# Fitting a minibinder to a helix and its neighbouring loops

How does a small protein grip a surface where oily side chains sit beside charged ones? Burying the first kind is generally favourable, while taking water away from the second has a cost that new interactions must repay. Our target, histidinol-phosphate transaminase from Actinomycetota, poses this problem along a helix and its adjoining loops. All structures and binding outcomes here are computed, and none comes from an assay.

The target sequence: MEARVARIAEERGRVAAALRDLPVDSWPSDANFILFRPRDRAADEVWGALLTHSVLIRNCADWDGLRGCLRVTIGTAEENDRFLHALKESL

The starting minibinder: SNEEIKDNAIVLIMAGARALESSGQSKKLRRFRRDVSKLVAKVMKDPKYKKRMGKKLKKLAKKYDAATSRKDKDAVALDFVELVFKEVEKIENN

Predicted structure:
Amino acid sequence: MEARVARIAEERGRVAAALRDLPVDSWPSDANFILFRPRDRAADEVWGALLTHSVLIRNCADWDGLRGCLRVTIGTAEENDRFLHALKESL
Amino acid sequence: SNEEIKDNAIVLIMAGARALESSGQSKKLRRFRRDVSKLVAKVMKDPKYKKRMGKKLKKLAKKYDAATSRKDKDAVALDFVELVFKEVEKIENN
Repeated sequence: MEARVARIAEERGRVAAALRDLPVDSWPSDANFILFRPRDRAADEVWGALLTHSVLIRNCADWDGLRGCLRVTIGTAEENDRFLHALKESL
Repeated sequence: SNEEIKDNAIVLIMAGARALESSGQSKKLRRFRRDVSKLVAKVMKDPKYKKRMGKKLKKLAKKYDAATSRKDKDAVALDFVELVFKEVEKIENN
């Protein structure tokens, strides 16, 4: 139990650090997800592009939303790497 | 519903990209990635367009779900790819 919690926290930190090198705003949390907002491209466009890389994350902007935030759940290191690779190509 | 349209779009977008990738169609895949982003942006901004596109997505998603072989599913996925190309051409030429 505690080893899994520590691994999630470790991976959350690694993904958050990688996001700091990308053109996004992100907010740290103690949860098993990270909220972020692309700076240079509409969140809806980034969300769609991620789908073409077989990466599905939560689009927190609804059809009427004003701010374009996306939410990624922290998974395994391999899943997180796939997300980061796809995100770099979708920004 | 908005959730149904979103779910159908997710299925078809992922299927279209997978079909293009598995057939080695790199130029079409790059175009599809750009055009999907434009289509999603239009759907999110234009309620009338969302309603019309939602009907088309529902029809294709039903065909995709009903197809039992990979070959038949890929054919529907590629039909969706061509629909996306046509729709974005209309958006850009308007």

Each step makes one mutation in the incumbent, the best design so far, and is judged against it.

## The binder's first helix, opposite target Leu51 and Thr52

Problem: Does Ile13Trp in the binder weaken or strengthen predicted binding?

Solution: It weakens it greatly, and the starting design stays. Binder Ile13 rests against target Leu51, whereas with tryptophan no reliable docking emerges. The broad, rigid indole probably needs more room than the two helices leave between them.

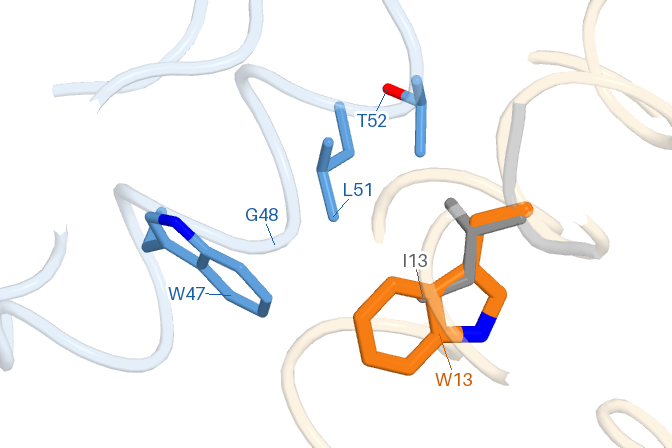
Ile13Trp overlaid on the earlier pose, with the old side chain gray, the new one orange, and target Trp47, Gly48, Leu51 and Thr52 blue. Here and below, any dashes link polar atoms that lie close in one sampled model; some don't hold up in repeat predictions, and the text doesn't count them.

Problem: One turn along, does Ala17Thr strengthen or weaken the modelled complex?

Solution: It weakens it severely, so alanine remains. The methyl group of binder Ala17 meets target Thr52, and the threonine variant cannot be placed with confidence. Threonine branches right beside the backbone, which may both crowd this contact and make the helix less stable.

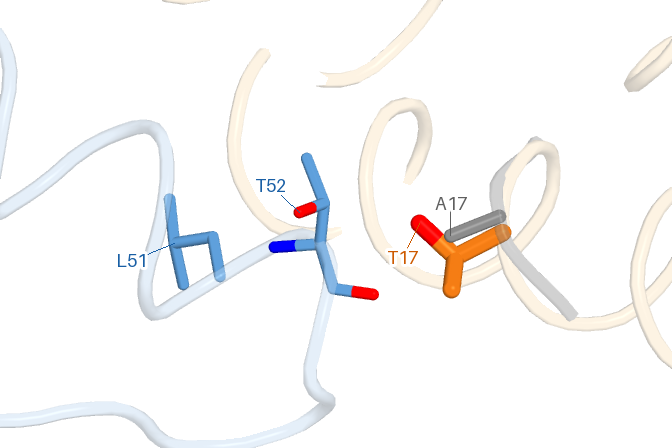
Ala17Thr laid onto the earlier pose, beside target Leu51 and Thr52.

Problem: True or false: with Ile10Thr, the binder is predicted to bind less well than the incumbent.

Solution: False; it is predicted to bind better, and Thr10 is carried forward. Binder Ile10 touches target Trp47, Leu51 and Leu56, while the smaller threonine touches only the leucines. Elsewhere, binder Asn2 gains a hydrogen bond to target Asp62, and binder Arg33 loses one to the side chain of target Thr52. Less bulk here may let the start of the helix settle against the target's loop.

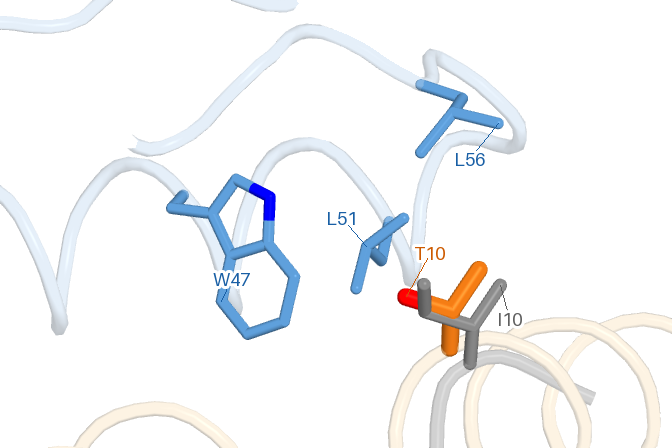
Ile10Thr with target Trp47, Leu51 and Leu56.

Problem: Should we expect Thr10Tyr to weaken or strengthen binding?

Solution: Predicted binding weakens sharply, and threonine stays. In place of Thr10's contacts with target Leu51 and Leu56, we have no dependable arrangement of the two proteins. An aromatic ring can suit hydrophobic neighbours, but this one is probably too large for the space.

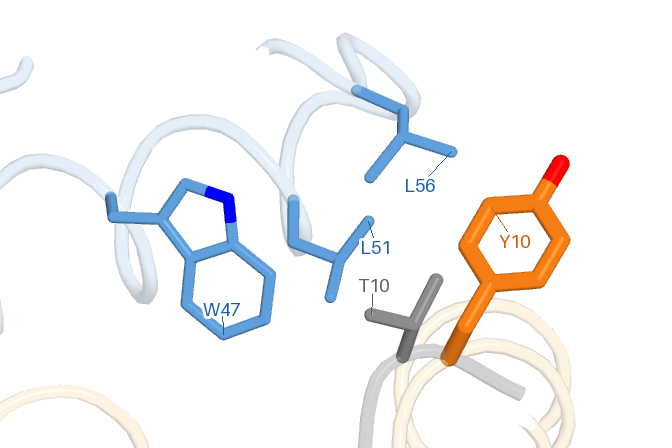
Thr10Tyr with target Trp47, Leu51 and Leu56.

## Around target Glu45 and Leu51

Problem: Does Ala41Gly, in the binder's second helix, strengthen or weaken the predicted complex?

Solution: It strengthens it, and Gly41 joins the incumbent. Alanine lies against target Glu45, which glycine only grazes. Meanwhile, binder Glu3 gains a hydrogen bond to target Trp63, and binder Thr10 loses touch with target Leu56. Glycine usually costs a helix some stability, but removing the methyl may permit a small shift that benefits the interface elsewhere.

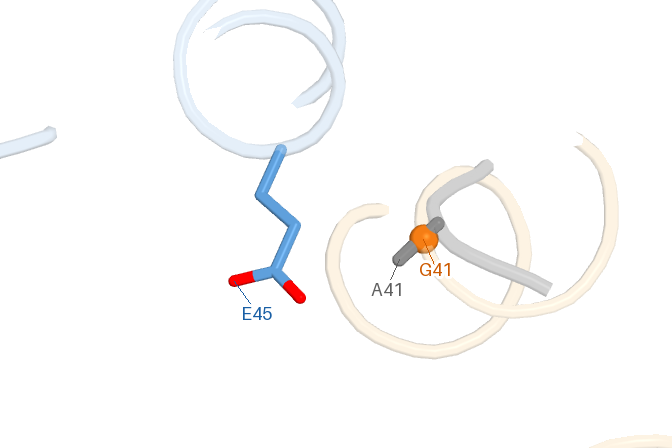
Ala41Gly beside target Glu45.

Problem: True or false: with Thr10Leu, the modelled binder no longer holds the target as well as the incumbent.

Solution: True, by a wide margin, so Thr10 stays. Threonine now touches just target Leu51, and the leucine variant finds no convincing position on the target. Leucine favours helices and hydrophobic surroundings, so its extra size is the likelier difficulty.

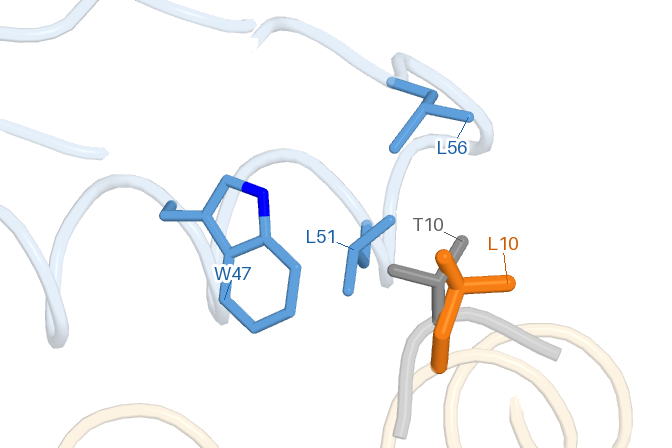
Thr10Leu with target Trp47, Leu51 and Leu56.

## Behind the interface: the binder's third helix

Problem: Does Lys50Gly weaken or strengthen computed binding?

Solution: It strengthens it, and Gly50 is kept. Neither lysine nor glycine at this binder position makes a lasting contact with the target, so the contacts do not explain the gain. An effect on the binder's own fold is one possibility.

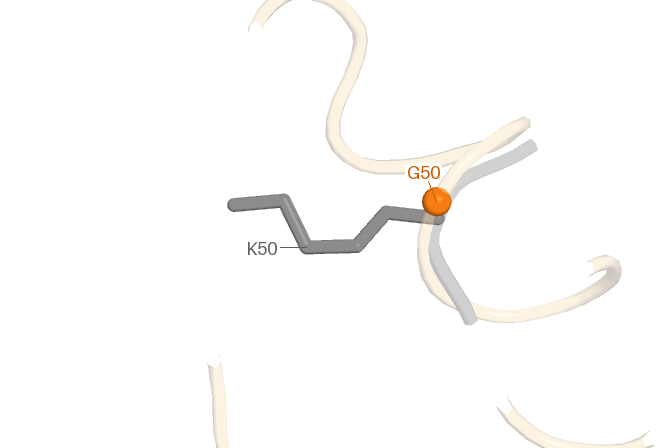
Lys50Gly, with no target residue near enough to be drawn.

## The target's loop around Asn59 and Asp62

Problem: Does Lys6Glu, in the binder's first helix, strengthen or weaken the modelled complex?

Solution: It weakens it greatly, and the mutation is dropped. In the incumbent, Lys6 lies against target Trp47 and Asn59, hydrogen-bonds to the Asn59 backbone and forms a salt bridge with Asp62. The glutamate variant has no trustworthy docking. A carboxylate cannot donate that hydrogen bond, and it would probably repel Asp62.

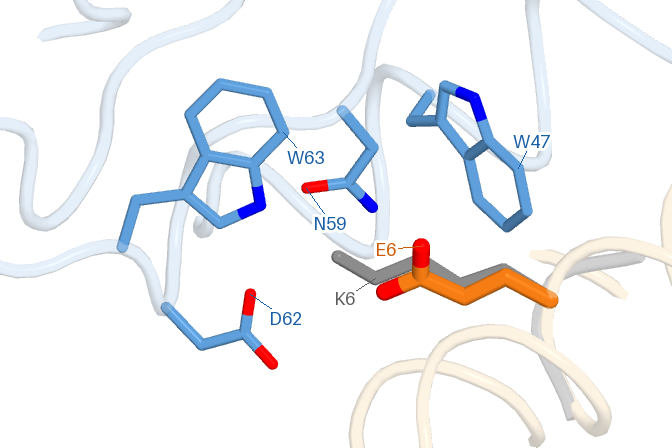
Lys6Glu overlaid on the earlier pose, with target Trp47, Asn59, Asp62 and Trp63.

Problem: True or false: Lys6His leaves predicted binding below the incumbent's.

Solution: True, far below, and lysine stays. The binder adopts a different pose, in which His6 touches target Leu56, Ile57 and Arg58 and hydrogen-bonds to the Ile57 backbone. Shorter and mostly uncharged, histidine seems unable to reproduce lysine's links to target Asn59 and Asp62, and its new contacts do not appear to compensate.

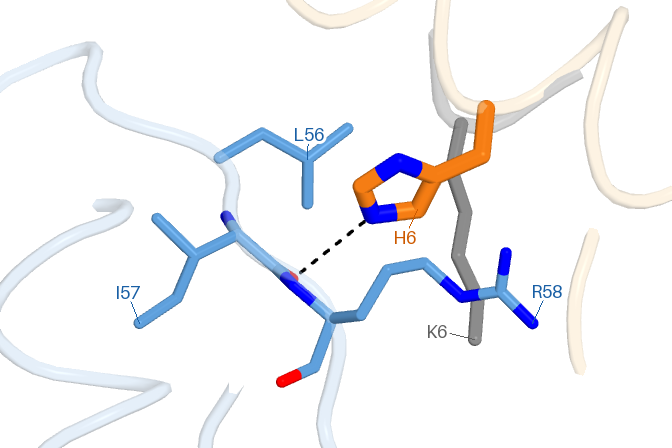
Lys6His with the old binder laid onto the new pose, beside target Leu56, Ile57 and Arg58.

## The binder's second helix, from target Asp44 to His53

Problem: Does Met44Lys weaken or strengthen predicted binding?

Solution: It weakens it a great deal, so methionine remains. Binder Met44 leans on target Asp44. Lysine keeps that contact and adds salt bridges to target Asp44 and Asp62. However, binder Asn2 loses its hydrogen bond to Asp62, and binder Lys6 loses its bond to the target's Asn59 backbone. Binder Glu3 also no longer sits near the like charge of Asp62, which ought to help. The new lysine may disturb the first helix's hold on the loop by more than its salt bridges repay.

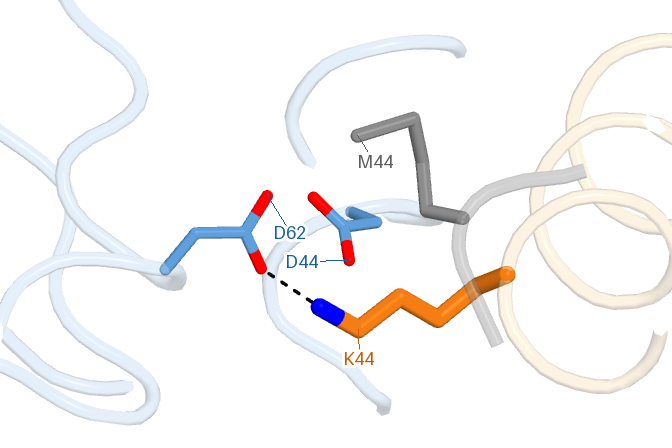
Met44Lys with target Asp44 and Asp62.

Problem: Does Arg33Val strengthen or weaken the computed complex?

Solution: It weakens it severely, and arginine stays. Binder Arg33 lies against target Thr52 and His53 and hydrogen-bonds to the Thr52 backbone. With valine, the binder's placement becomes uncertain. The likely reason is that this short side chain has neither the reach nor a hydrogen-bond donor.

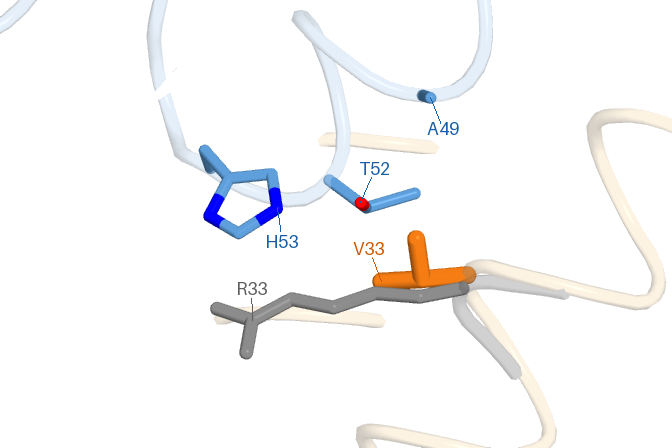
Arg33Val laid onto the earlier pose, with target Ala49, Thr52 and His53.

Problem: True or false: with Met44Tyr, the binder is expected to bind less well than the incumbent.

Solution: True, much less well, and Met44 is retained. Both side chains touch target Asp44, so the contacts leave this loss unexplained. Perhaps methionine suits the position by being both flexible and uncharged, whereas lysine and tyrosine each offer only one of those properties.

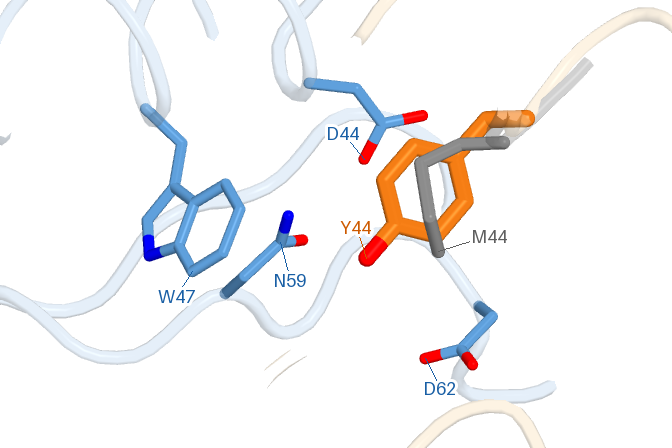
Met44Tyr with target Asp44, Trp47, Asn59 and Asp62.

## Between target Trp47 and Asp62

Problem: Does Lys6Gln weaken or strengthen modelled binding?

Solution: It weakens it sharply, leaving the incumbent in place. No reliable complex emerges to replace the one in which Lys6 meets target Trp47, Asn59 and Asp62. Glutamine can donate a hydrogen bond but cannot form a salt bridge. Taken with glutamate and histidine, it suggests that lysine's positive charge, its length or both matter here.

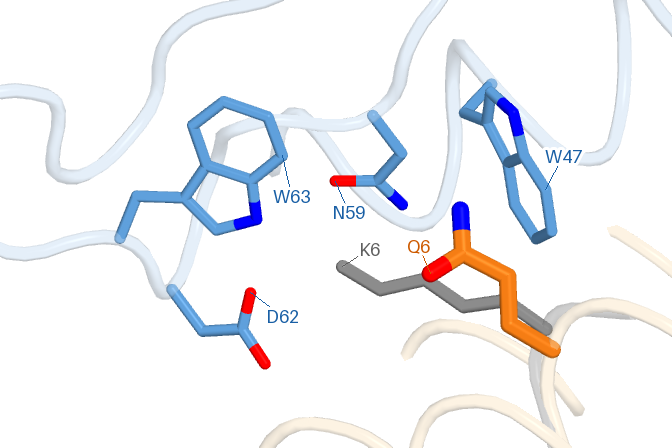
Lys6Gln overlaid on the earlier pose, with target Trp47, Asn59, Asp62 and Trp63.

## Target Arg41 and the neighbouring helix

Problem: Does Ser37Pro, in the binder's second helix, strengthen or weaken the predicted complex?

Solution: It strengthens it, and Pro37 enters the incumbent. Serine touches target Glu45 and hydrogen-bonds to its backbone and to target Arg41. Proline gives up those bonds and nestles against target Arg41, Glu45 and Ala49. Although proline often disrupts helices, its compact ring may fit well enough here to outweigh hydrogen bonds that water could also supply.

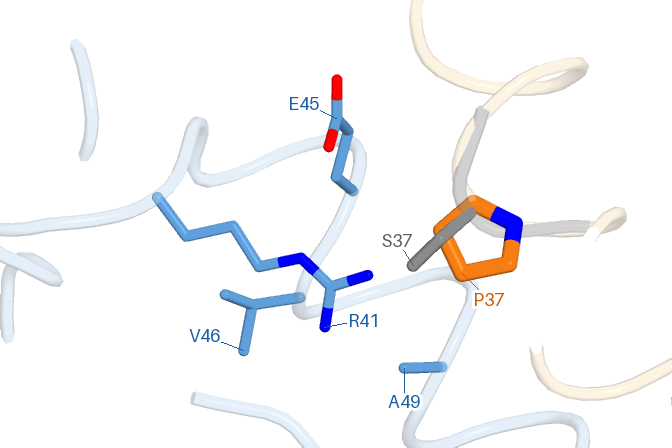
Ser37Pro with target Arg41, Glu45, Val46 and Ala49.

Problem: True or false: with Arg33Leu, predicted binding falls short of the incumbent's.

Solution: True, far short, so Arg33 stays. Arginine engages target Thr52 and His53, while the leucine variant yields no credible docking. Leucine is longer than valine and better suited to a helix, yet both fare badly. That points to something both lack, such as arginine's reach or its hydrogen bond to the target backbone.

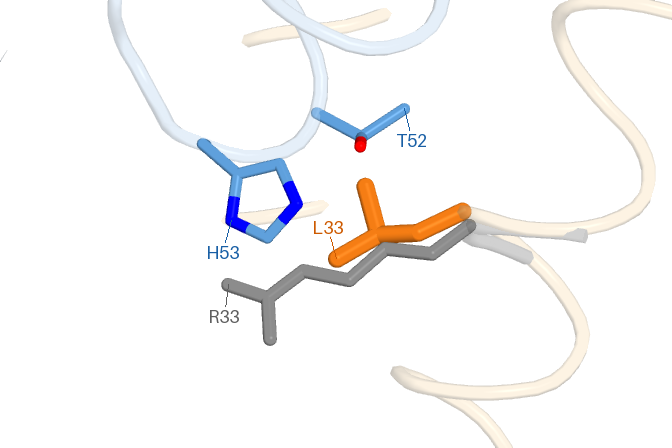
Arg33Leu laid onto the earlier pose, beside target Thr52 and His53.

Problem: Does Pro37Glu weaken or strengthen computed binding?

Solution: It weakens it greatly, and proline is kept. Glutamate forms a salt bridge with target Arg41 and still touches Ala49, but loses proline's contact with Glu45. Placing a negative charge near that acidic target residue may cost more than the bridge returns.

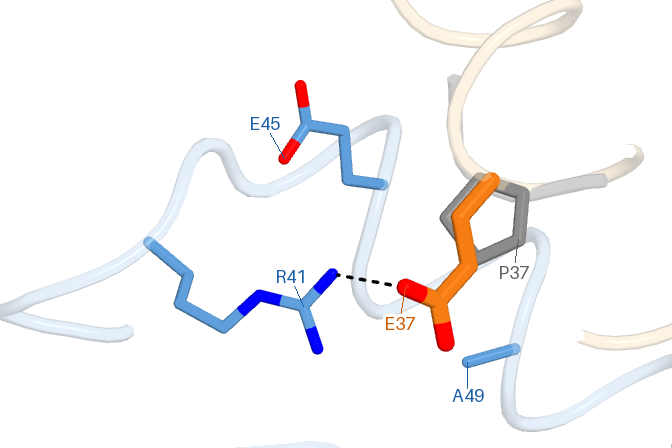
Pro37Glu with target Arg41, Glu45 and Ala49.

## The target's patch of Trp47, Leu51 and Leu56

Problem: With Gly50 and Pro37 now in the binder, does Thr10Leu strengthen or weaken the modelled complex?

Solution: It weakens it, though less drastically than before, and Thr10 stays. Leucine reaches target Trp47, Leu51 and Leu56, where threonine meets only Leu51. Yet binder Asn2, Glu3 and Lys6 lose their hydrogen bonds to target Asp62, Trp63 and the Asn59 backbone, respectively. Bulk at position 10 plausibly holds the first helix off the loop, a reading that also fits isoleucine and tyrosine.

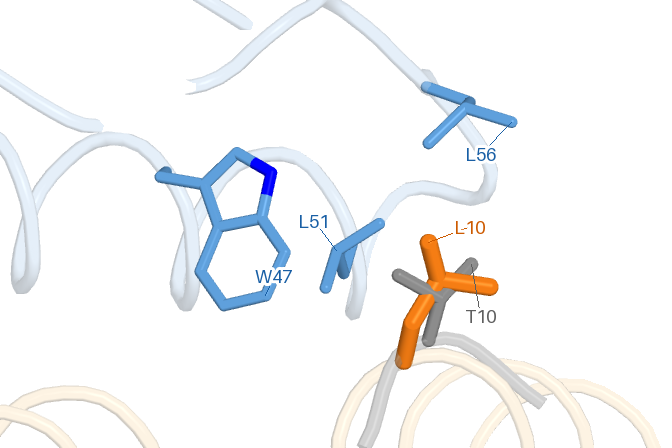
Thr10Leu beside target Trp47, Leu51 and Leu56.

## The whole interface

The best design overall carries Ile10Thr + Ser37Pro + Ala41Gly + Lys50Gly. It is predicted to bind far better than the start, and its interface is modelled with confidence.

Its sequence: SNEEIKDNATVLIMAGARALESSGQSKKLRRFRRDVPKLVGKVMKDPKYGKRMGKKLKKLAKKYDAATSRKDKDAVALDFVELVFKEVEKIENN

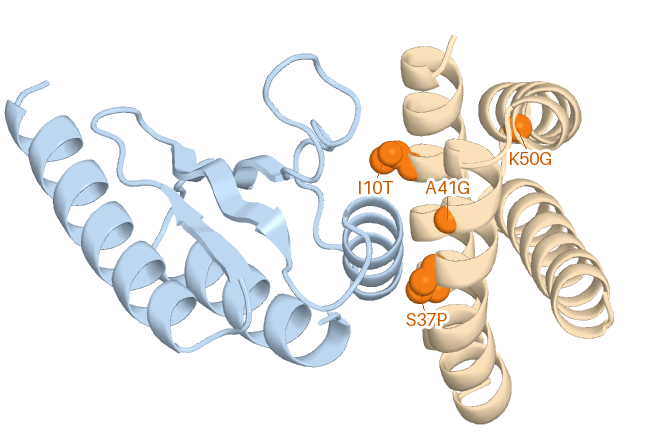
The final complex, with the target pale blue, the binder pale orange and the side chains that differ from the start as orange spheres.

What, then, does this target want? On the binder's first helix, the predictions favour a long, positive lysine at position 6, spanning target Trp47, Asn59 and Asp62. They favour a small threonine at 10, which appears to let binder Asn2 and Glu3 hydrogen-bond to the same loop. Binder Ile13, Met14 and the small Ala17 supply a nonpolar surface for target Leu51 and Thr52.

On the second helix, they favour arginine at 33 for the target's Thr52 backbone, compact proline at 37, glycine at 41 and flexible, neutral methionine at 44. Binder Phe32, Val36 and Val40 add hydrophobic contacts along the target helix, although no step varies them. Glycine at 50 is favoured without any steady target contact.

The predictions argue against extra bulk at binder positions 10, 13 and 17, against shorter replacements lacking the positive charge of Lys6 or Arg33, and against glutamate at 37 or lysine or tyrosine at 44. On this mixed surface, an added salt bridge or hydrophobic contact has to be weighed against the interactions it displaces.